Mutating a minibinder against pyruvate ferredoxin oxidoreductase

A tyrosine lies between an aspartate and a proline in a surface loop of our target, pyruvate ferredoxin oxidoreductase from Alphaproteobacteria. Near it runs a beta strand rich in glutamine and serine. The sequence we use may be just one domain of the enzyme.

Target: MAAKKAQDNKSPEEFEIRLSGSGGQGLQLSAKIFARAFSDEGKFVAQSQSYEPTSRGGLSRSDLVVGQGEPDYPLATKVDFMLILDQLAVKKKDTAIGDGALVIIDTRLVTDPPKGNFRVLALPLSDTAIGLGNPRVANIVALGAMVGEGNLCSLKVMETAIRQCVPKKFTDLNIAAFQEGLKLVSEKST

Starting binder, 64 residues: MSEDIDDLPGVFTFEYTVKGVTSSVTLYKDEETKKWDYDSSEAKNLSKTVMRWVEKFLEEAKKQ

A model of the two together, with the target as the first chain:
Amino acid sequence: MAAKKAQDNKSPEEFEIRLSGSGGQGLQLSAKIFARAFSDEGKFVAQSQSYEPTSRGGLSRSDLVVGQGEPDYPLATKVDFMLILDQLAVKKKDTAIGDGALVIIDTRLVTDPPKGNFRVLALPLSDTAIGLGNPRVANIVALGAMVGEGNLCSLKVMETAIRQCVPKKFTDLNIAAFQEGLKLVSEKST
Amino acid sequence: MSEDIDDLPGVFTFEYTVKGVTSSVTLYKDEETKKWDYDSSEAKNLSKTVMRWVEKFLEEAKKQ
Repeated sequence: MAAKKAQDNKSPEEFEIRLSGSGGQGLQLSAKIFARAFSDEGKFVAQSQSYEPTSRGGLSRSDLVVGQGEPDYPLATKVDFMLILDQLAVKKKDTAIGDGALVIIDTRLVTDPPKGNFRVLALPLSDTAIGLGNPRVANIVALGAMVGEGNLCSLKVMETAIRQCVPKKFTDLNIAAFQEGLKLVSEKST
Repeated sequence: MSEDIDDLPGVFTFEYTVKGVTSSVTLYKDEETKKWDYDSSEAKNLSKTVMRWVEKFLEEAKKQ
């Protein structure tokens, strides 16, 4: 079932990802993992990170601009795949979200999602992480959901990127979190 | 694009690695003037690509 999604040739040659939420949610790590995976598949990746320096728990945002050649600019202009892990990061009329984008939100932490001409997929990302025993891996559950629903890269390449980017003592937990994220969208995509 | 810059928190970092050489620059927004700038001493050894991004960022920020 997952292999059929991975064989879909409709993925764009260039696409933009935005990972948003609050500080401490591990969004920079998720961006690093994505960048490693896309680079390992031979794509060009430019990253940016932004944060509020004076406030713990303020807005945190990571953009990835991915393509078959060197990106012109690493700030996303029309996001194709968006993650929102905290209501703080929601803008009700967010013009940066592209038409037809996939917007994944956490059901517990995002209660009033953005509105627009795009698809909002509400998933229990943080609750799943809590069930694994560590709420701080919600960012990796989200990674699984985004890869699974968006067909963003091969699952094997993503698992390798996770193993290389997280500390060894947390590898099993993060792989489990990734796999739980895949399950969330495998069951919901029907 | 310029609306996204207006919404950014006060710290923004670019990073790009080419053939094992990493260029990174951090830009800061002044809270009173709302103008973005970067520390030119941190900009040494930036690749041409990253410098073009910085220039584009700053031009877009001036448009509001």

Every structure and binding effect here is computed, and none has been measured. Each design mutates the running best and is compared with it. Initially that is the starting binder, which the model cannot place on the target with confidence.

The model says E3D/K56R leaves binding about where it is. Binder position 3, in the first helix, keeps its negative charge, and position 56, in the second, stays positive. Neither version docks reliably, so there are no contacts to compare, and the pair is not kept.

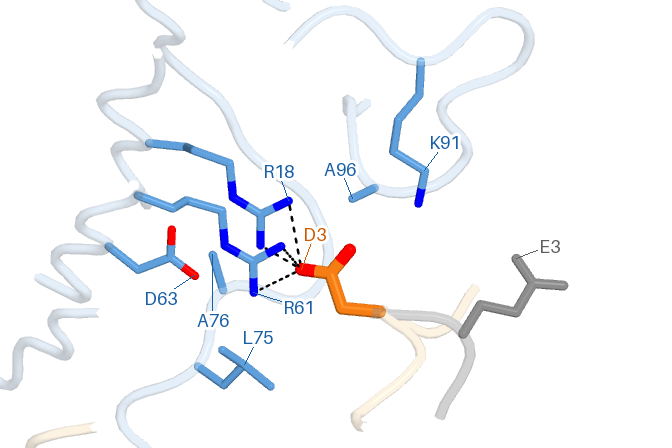
E3D near target Arg61, Leu75 and Lys91, with the old side chain gray, the new one orange and target residues blue. Here and below, any dashes link polar atoms that lie close in one sampled model; the text counts only contacts that most of the models share.

When introduced into the binder, T49Y/W53R is predicted to impair binding. In its second helix, a small polar side chain becomes aromatic and a large aromatic one becomes charged. With no dependable pose, we cannot say which matters, and the starting binder remains the running best.

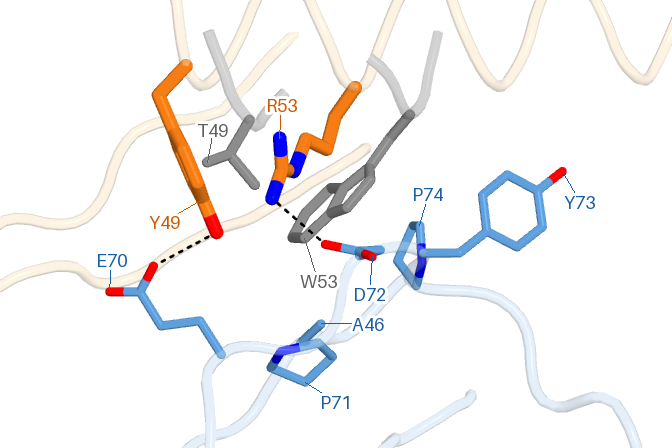
T49Y/W53R beside target Ala46 and the stretch from Glu70 to Pro74.

V11A/Y16I registers as a probable neutral change in predicted affinity. Both mutations shrink side chains on the binder's first strand. Its placement stays uncertain, and we set them aside.

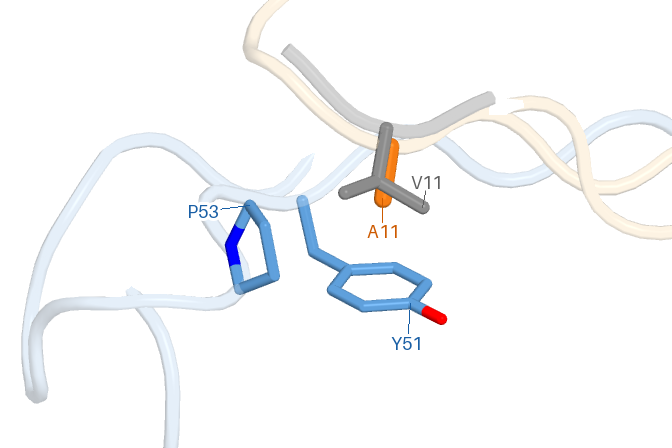
V11A with target Tyr51 and Pro53.

Bearing Y16R/R52F, the binder is expected to bind with roughly unchanged strength. Its first strand trades a ring for a charge and its second helix does the reverse. No clear docking emerges, and neither mutation is retained.

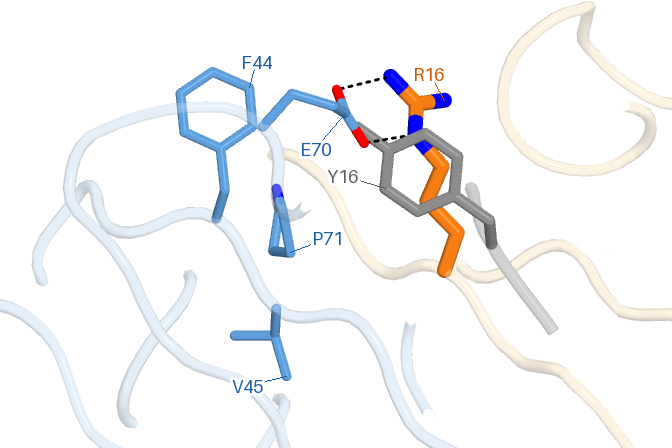
Y16R with target Phe44, Val45, Glu70 and Pro71.

The model finds that F12Y/Y16W makes little difference to binding. Both first-strand positions stay aromatic, the binder still lacks a settled pose, and the pair is dropped. A tie between undocked designs tells us little about what a position would need in a formed interface.

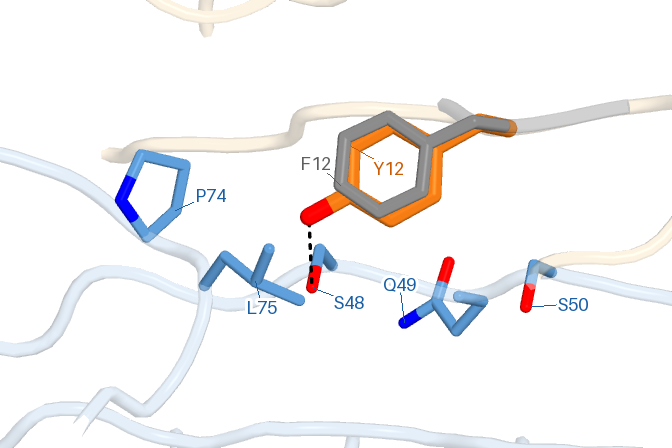
F12Y with target Ser48, Gln49, Ser50, Pro74 and Leu75.

Introducing E15T/V18P greatly improves predicted binding. A defined pose appears, in which binder Thr15 forms a backbone hydrogen bond with target Gln47 and rests against it, while Pro18, in the following loop, lies on target Phe44. Threonine branches at its beta carbon and favors extended backbones, and proline restricts a loop, so either could help prepare the binder's strand to pair with the target's. This design does not separate their effects. It becomes the running best.

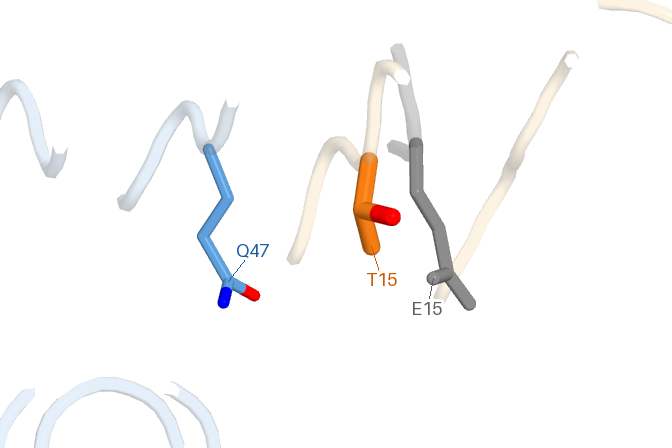
E15T beside target Gln47.

F12A/K56R brings a likely gain in computed affinity. Binder Phe12 packs against target Ser48, Ser50 and Leu75, whereas Ala12 only grazes Gln49 and Ser50. Position 56 contacts target Tyr73 as either lysine or arginine. Elsewhere, binder Asp7 gains a salt bridge to target Lys91, while binder Thr17 and Gly20 lose hydrogen bonds to target Val45 and Ser39, respectively. Removing the ring may let the strand settle more comfortably, and arginine's flat guanidinium group may suit the tyrosine, but we cannot divide the credit. Both mutations are carried forward.

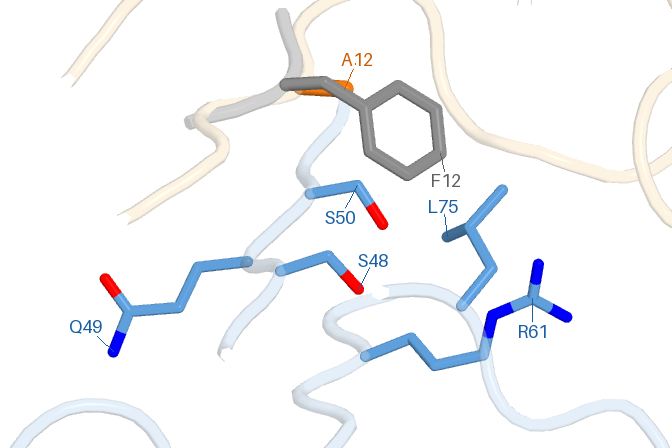
F12A with target Ser48, Gln49, Ser50, Arg61 and Leu75.

With the reversion T15E, the binder is predicted to bind less strongly. Its backbone hydrogen bond to target Gln47 survives, and its Tyr16 even picks up contact with target Val45, so the contacts do not explain the loss. Threonine's greater preference for strands is a plausible reason. Because the mutation stands alone, it shows that position 15 matters in its own right, and Thr15 stays.

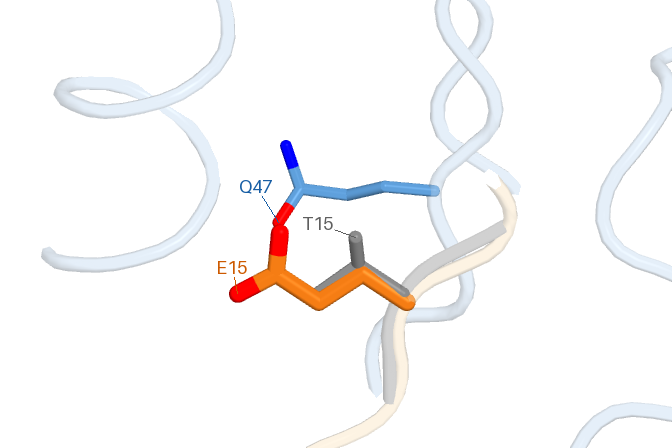
T15E beside target Gln47.

According to the model, T13L strengthens the interface. Binder position 13, on the first strand, keeps its backbone hydrogen bond with target Gln49, and leucine now also packs against that residue. Glutamine has a polar tip but a hydrocarbon stem, which a longer nonpolar neighbor can plausibly cover. Binder Tyr16 gains contact with target Val45 too, though it did so in the unfavorable T15E design as well. Leu13 joins the running best.

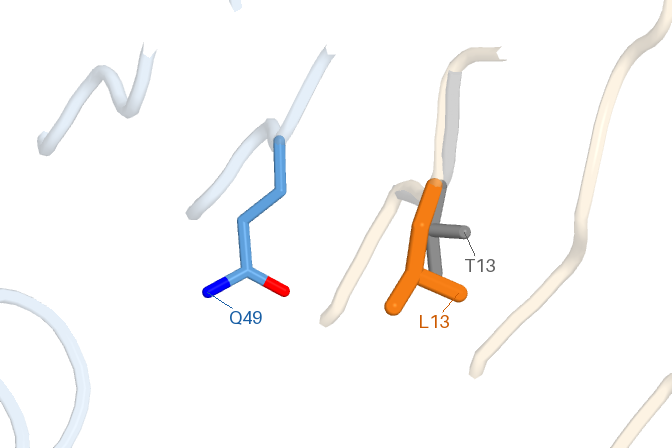
T13L beside target Gln49.

Placed in this binder, E3P/K34G is expected to impair binding. Binder Glu3 has no stable contact, while Pro3 reaches target Tyr73 and Leu75. Position 34, on the third strand, makes no lasting contact in either form, and binder Tyr16 moves from target Val45 to Phe44. The new packing evidently does not pay for the changes. Proline constrains a helix and glycine loosens a strand, so the cost may lie in the binder's own fold. The pair is discarded.

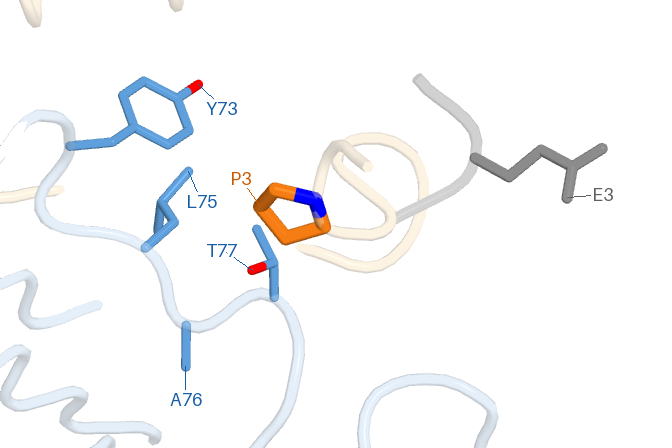
E3P with target Tyr73, Leu75, Ala76 and Thr77, the old binder overlaid on the new pose.

F14I/Y16V signals a large loss of predicted affinity. On the first strand, binder Phe14 packs on target Ser48 and Pro74, and Tyr16 on target Val45 and Pro71. Their replacements hug the target strand: Ile14 contacts Gln47 and Gln49, Val16 contacts Ala35 and Val45, and they form backbone hydrogen bonds to Gln47 and Val45, respectively. Both target prolines lose these partners. Binder Pro18 regains target Phe44, but binder Trp53 loses its hydrogen bond to the target Pro71 backbone, Leu8 leaves target Arg61, and Leu13 stops packing on target Gln49. The rings probably reach the proline-bearing loop in a way shorter side chains cannot, and we keep them.

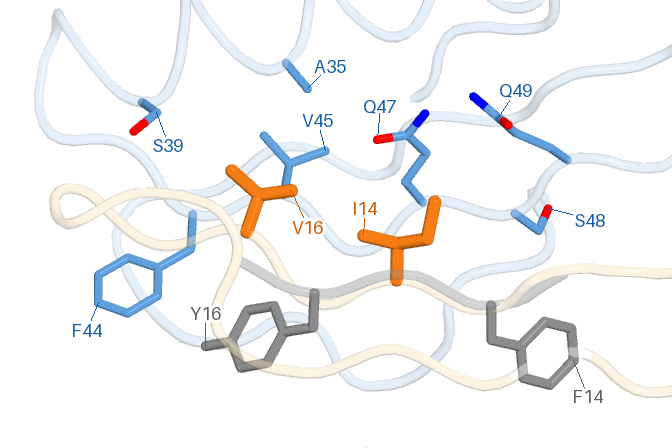
F14I/Y16V with target Ala35, Phe44, Val45, Gln47, Ser48 and Gln49.

Carrying M1N/V11I, the binder is modelled to bind far less strongly. Its first residue merely brushes the target, at Thr77 before and Thr95 after. Binder Val11 shares a backbone hydrogen bond with target Tyr51 and packs on Tyr51 and Pro53, but Ile11 lies against target Ser48 and Leu75 instead. The pose shifts: binder Leu8 moves from target Arg61 to Ser50, Pro9 leaves target Ser50 and Leu59 for Pro53, and Ala12 pairs with target Gln49. The running best is unchanged.

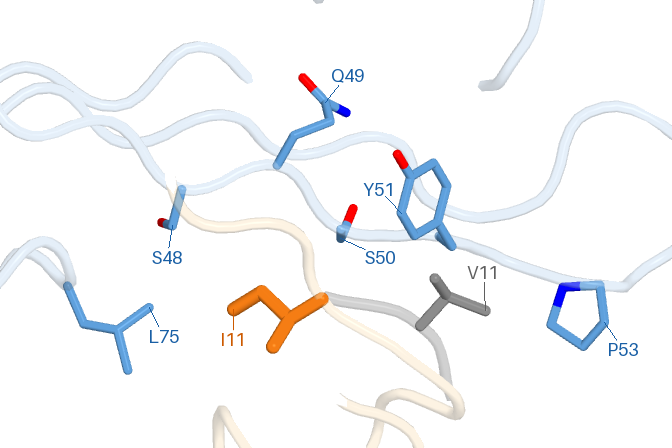
V11I with target Ser48, Gln49, Ser50, Tyr51, Pro53 and Leu75.

The model says L8I/V11I severely weakens the interface. Binder position 8, in the loop before the first strand, exchanges target Arg61 for Ser50, and Ile11 abandons target Tyr51 and Pro53 for Ser48. In the displaced pose, binder Gly10 takes over the backbone bond to target Tyr51, Ala12 bonds to target Gln49, and Asp7 loses its salt bridge. Suspicion falls on the mutation shared with the previous design. Neither change is kept.

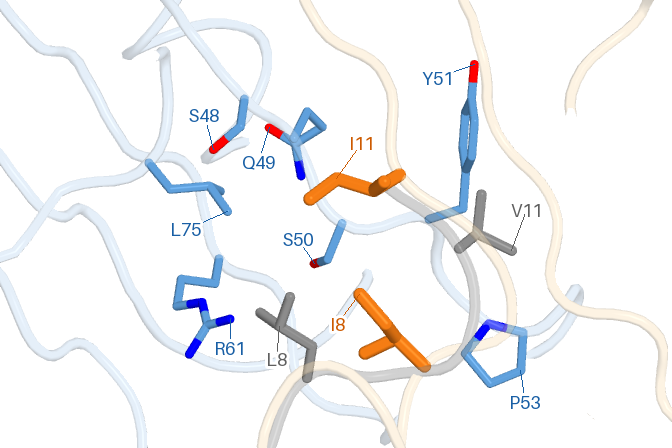
L8I/V11I with target Ser48, Ser50, Tyr51, Pro53 and Arg61.

When introduced alone, V11I sharply impairs predicted binding. Binder Ile11 again moves to target Ser48. The backbone bond to target Tyr51 passes from binder residue 11 to Gly10, and the bond to target Gln49 from Leu13 to Ala12, while binder Pro9 loses target Ser50 and Leu59. The strand has slipped by one residue. Since side chains alternate faces along a strand, such a slip changes which of them meet each part of the target. We infer that isoleucine's extra carbon fits poorly against target Tyr51 and Pro53. Val11 stays.

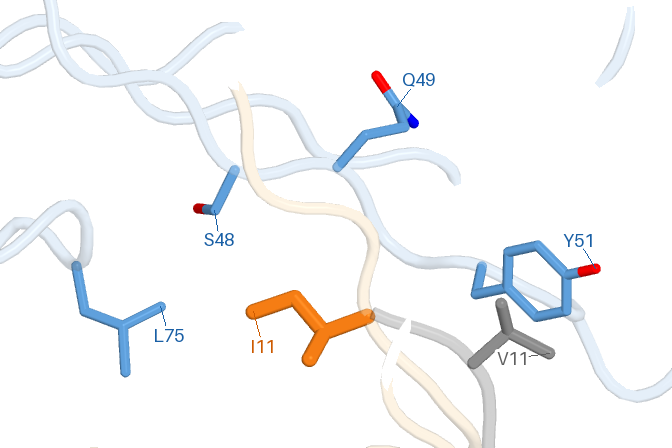
V11I with target Ser48, Gln49, Tyr51 and Leu75, the old binder overlaid on the new pose.

F57L points to a steep drop in computed affinity. In the binder's second helix, Phe57 touches both Tyr73 and Leu75 of the target, whereas leucine reaches only Tyr73. The whole pose moves, with binder Leu8 and Pro9 changing partners as they do in M1N/V11I and Ala12 bonding to target Gln49. A ring spanning both target side chains seems to help hold even the binder's strand in place, so Phe57 is retained.

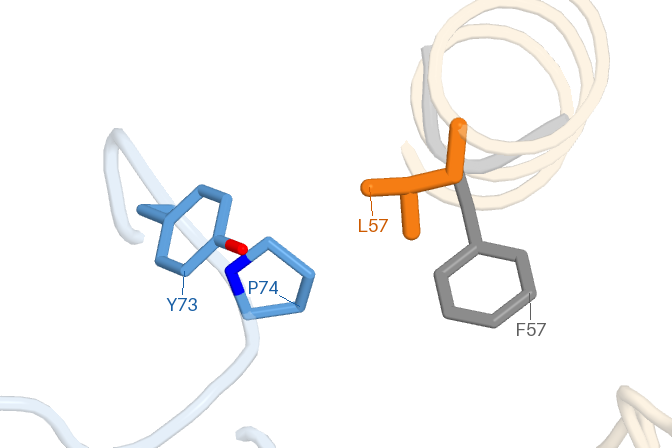
F57L with target Tyr73 and Pro74, the old binder overlaid on the new pose.

Bearing G10R/V11I, the binder is expected to bind much less strongly. Its loop residue Gly10 only skims target Tyr51, Glu52 and Pro53, while Arg10 takes on the backbone bond and packing that Val11 supplied. Ile11 is left with glancing contacts. In the shifted pose, binder Leu8 leaves target Arg61 for Ser50, Tyr51 and Glu52, and the Asp7 salt bridge disappears. Refilling valine's place from the neighboring position does not rescue the design, and it is dropped.

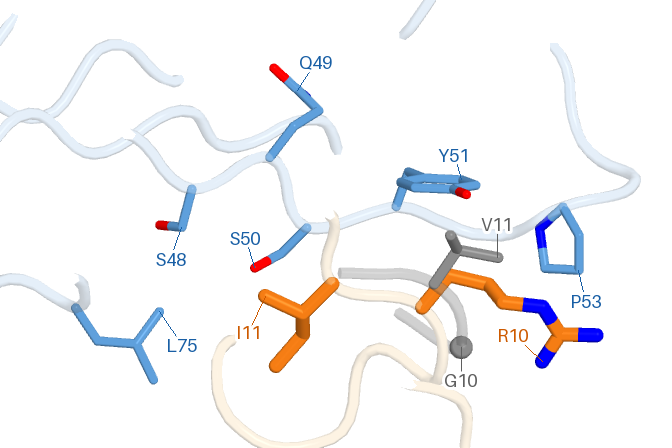
G10R/V11I with target Ser48, Gln49, Ser50, Tyr51, Pro53 and Leu75, the old binder overlaid on the new pose.

In the model, V11I/F14I greatly weakens the interface. Binder Ile11 turns from target Tyr51 and Pro53 to Ser48, and Ile14 gives up target Ser48 and Pro74 to pack and hydrogen bond with Gln47. The strand slips again, and binder Asp7, Leu8 and Pro9 lose target Lys91, Arg61 and Ser50, respectively. V11I is enough for a large loss, so the share due to F14I is unknown. The pair is not kept.

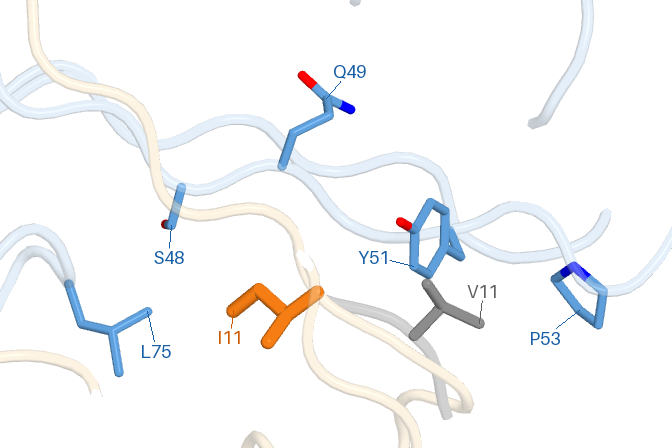
V11I with target Ser48, Gln49, Tyr51, Pro53 and Leu75.

The best design overall combines F12A/T13L/E15T/V18P/K56R. It has a confidently modelled interface and is predicted to bind far better than the starting binder.

Final binder: MSEDIDDLPGVALFTYTPKGVTSSVTLYKDEETKKWDYDSSEAKNLSKTVMRWVERFLEEAKKQ

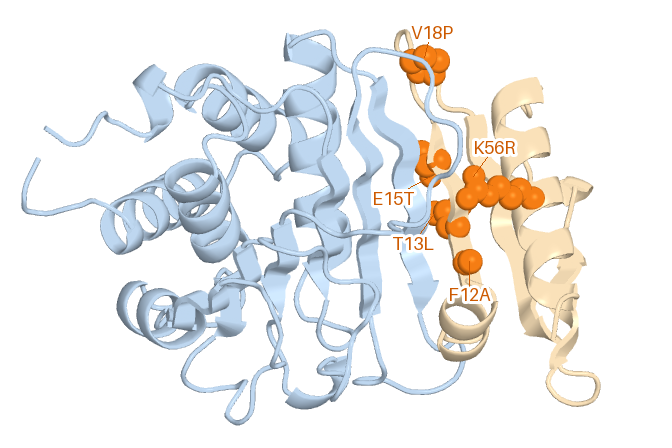
The final complex, with the target pale blue, the binder pale orange and side chains that differ from the start as orange spheres.

The predictions favor a binder that lays a strand antiparallel to the target's, with binder positions 11, 13 and 15 hydrogen bonded through the backbone to target Tyr51, Gln49 and Gln47. They prefer valine to isoleucine at 11, leucine to threonine at 13, and threonine to glutamate at 15. Ahead of the strand, binder Asp7 meets target Lys91, Leu8 rests on target Arg61, and Pro9 nestles among target Ser50, Tyr51, Glu52 and Leu59. Ala12, Pro18 and Arg56 belong to the favored binder, although each arrives with a partner mutation and none is tested alone.

The predictions also favor aromatic side chains against the target's tyrosine loop. Binder Phe14 and Tyr16 reach target Pro74 and Pro71, Trp53 lies along target residues 71 to 74 and hydrogen bonds to the Pro71 backbone, and Phe57 spans target Tyr73 and Leu75. Beside them, binder Arg56 leans on target Tyr73 and Thr49 hydrogen bonds to target Glu70. Among these rings, only Phe57 has support from a single mutation. The modelled results argue against swapping them for smaller aliphatic groups, against enlarging Val11, and against accepting new contacts at the price of the strand's register.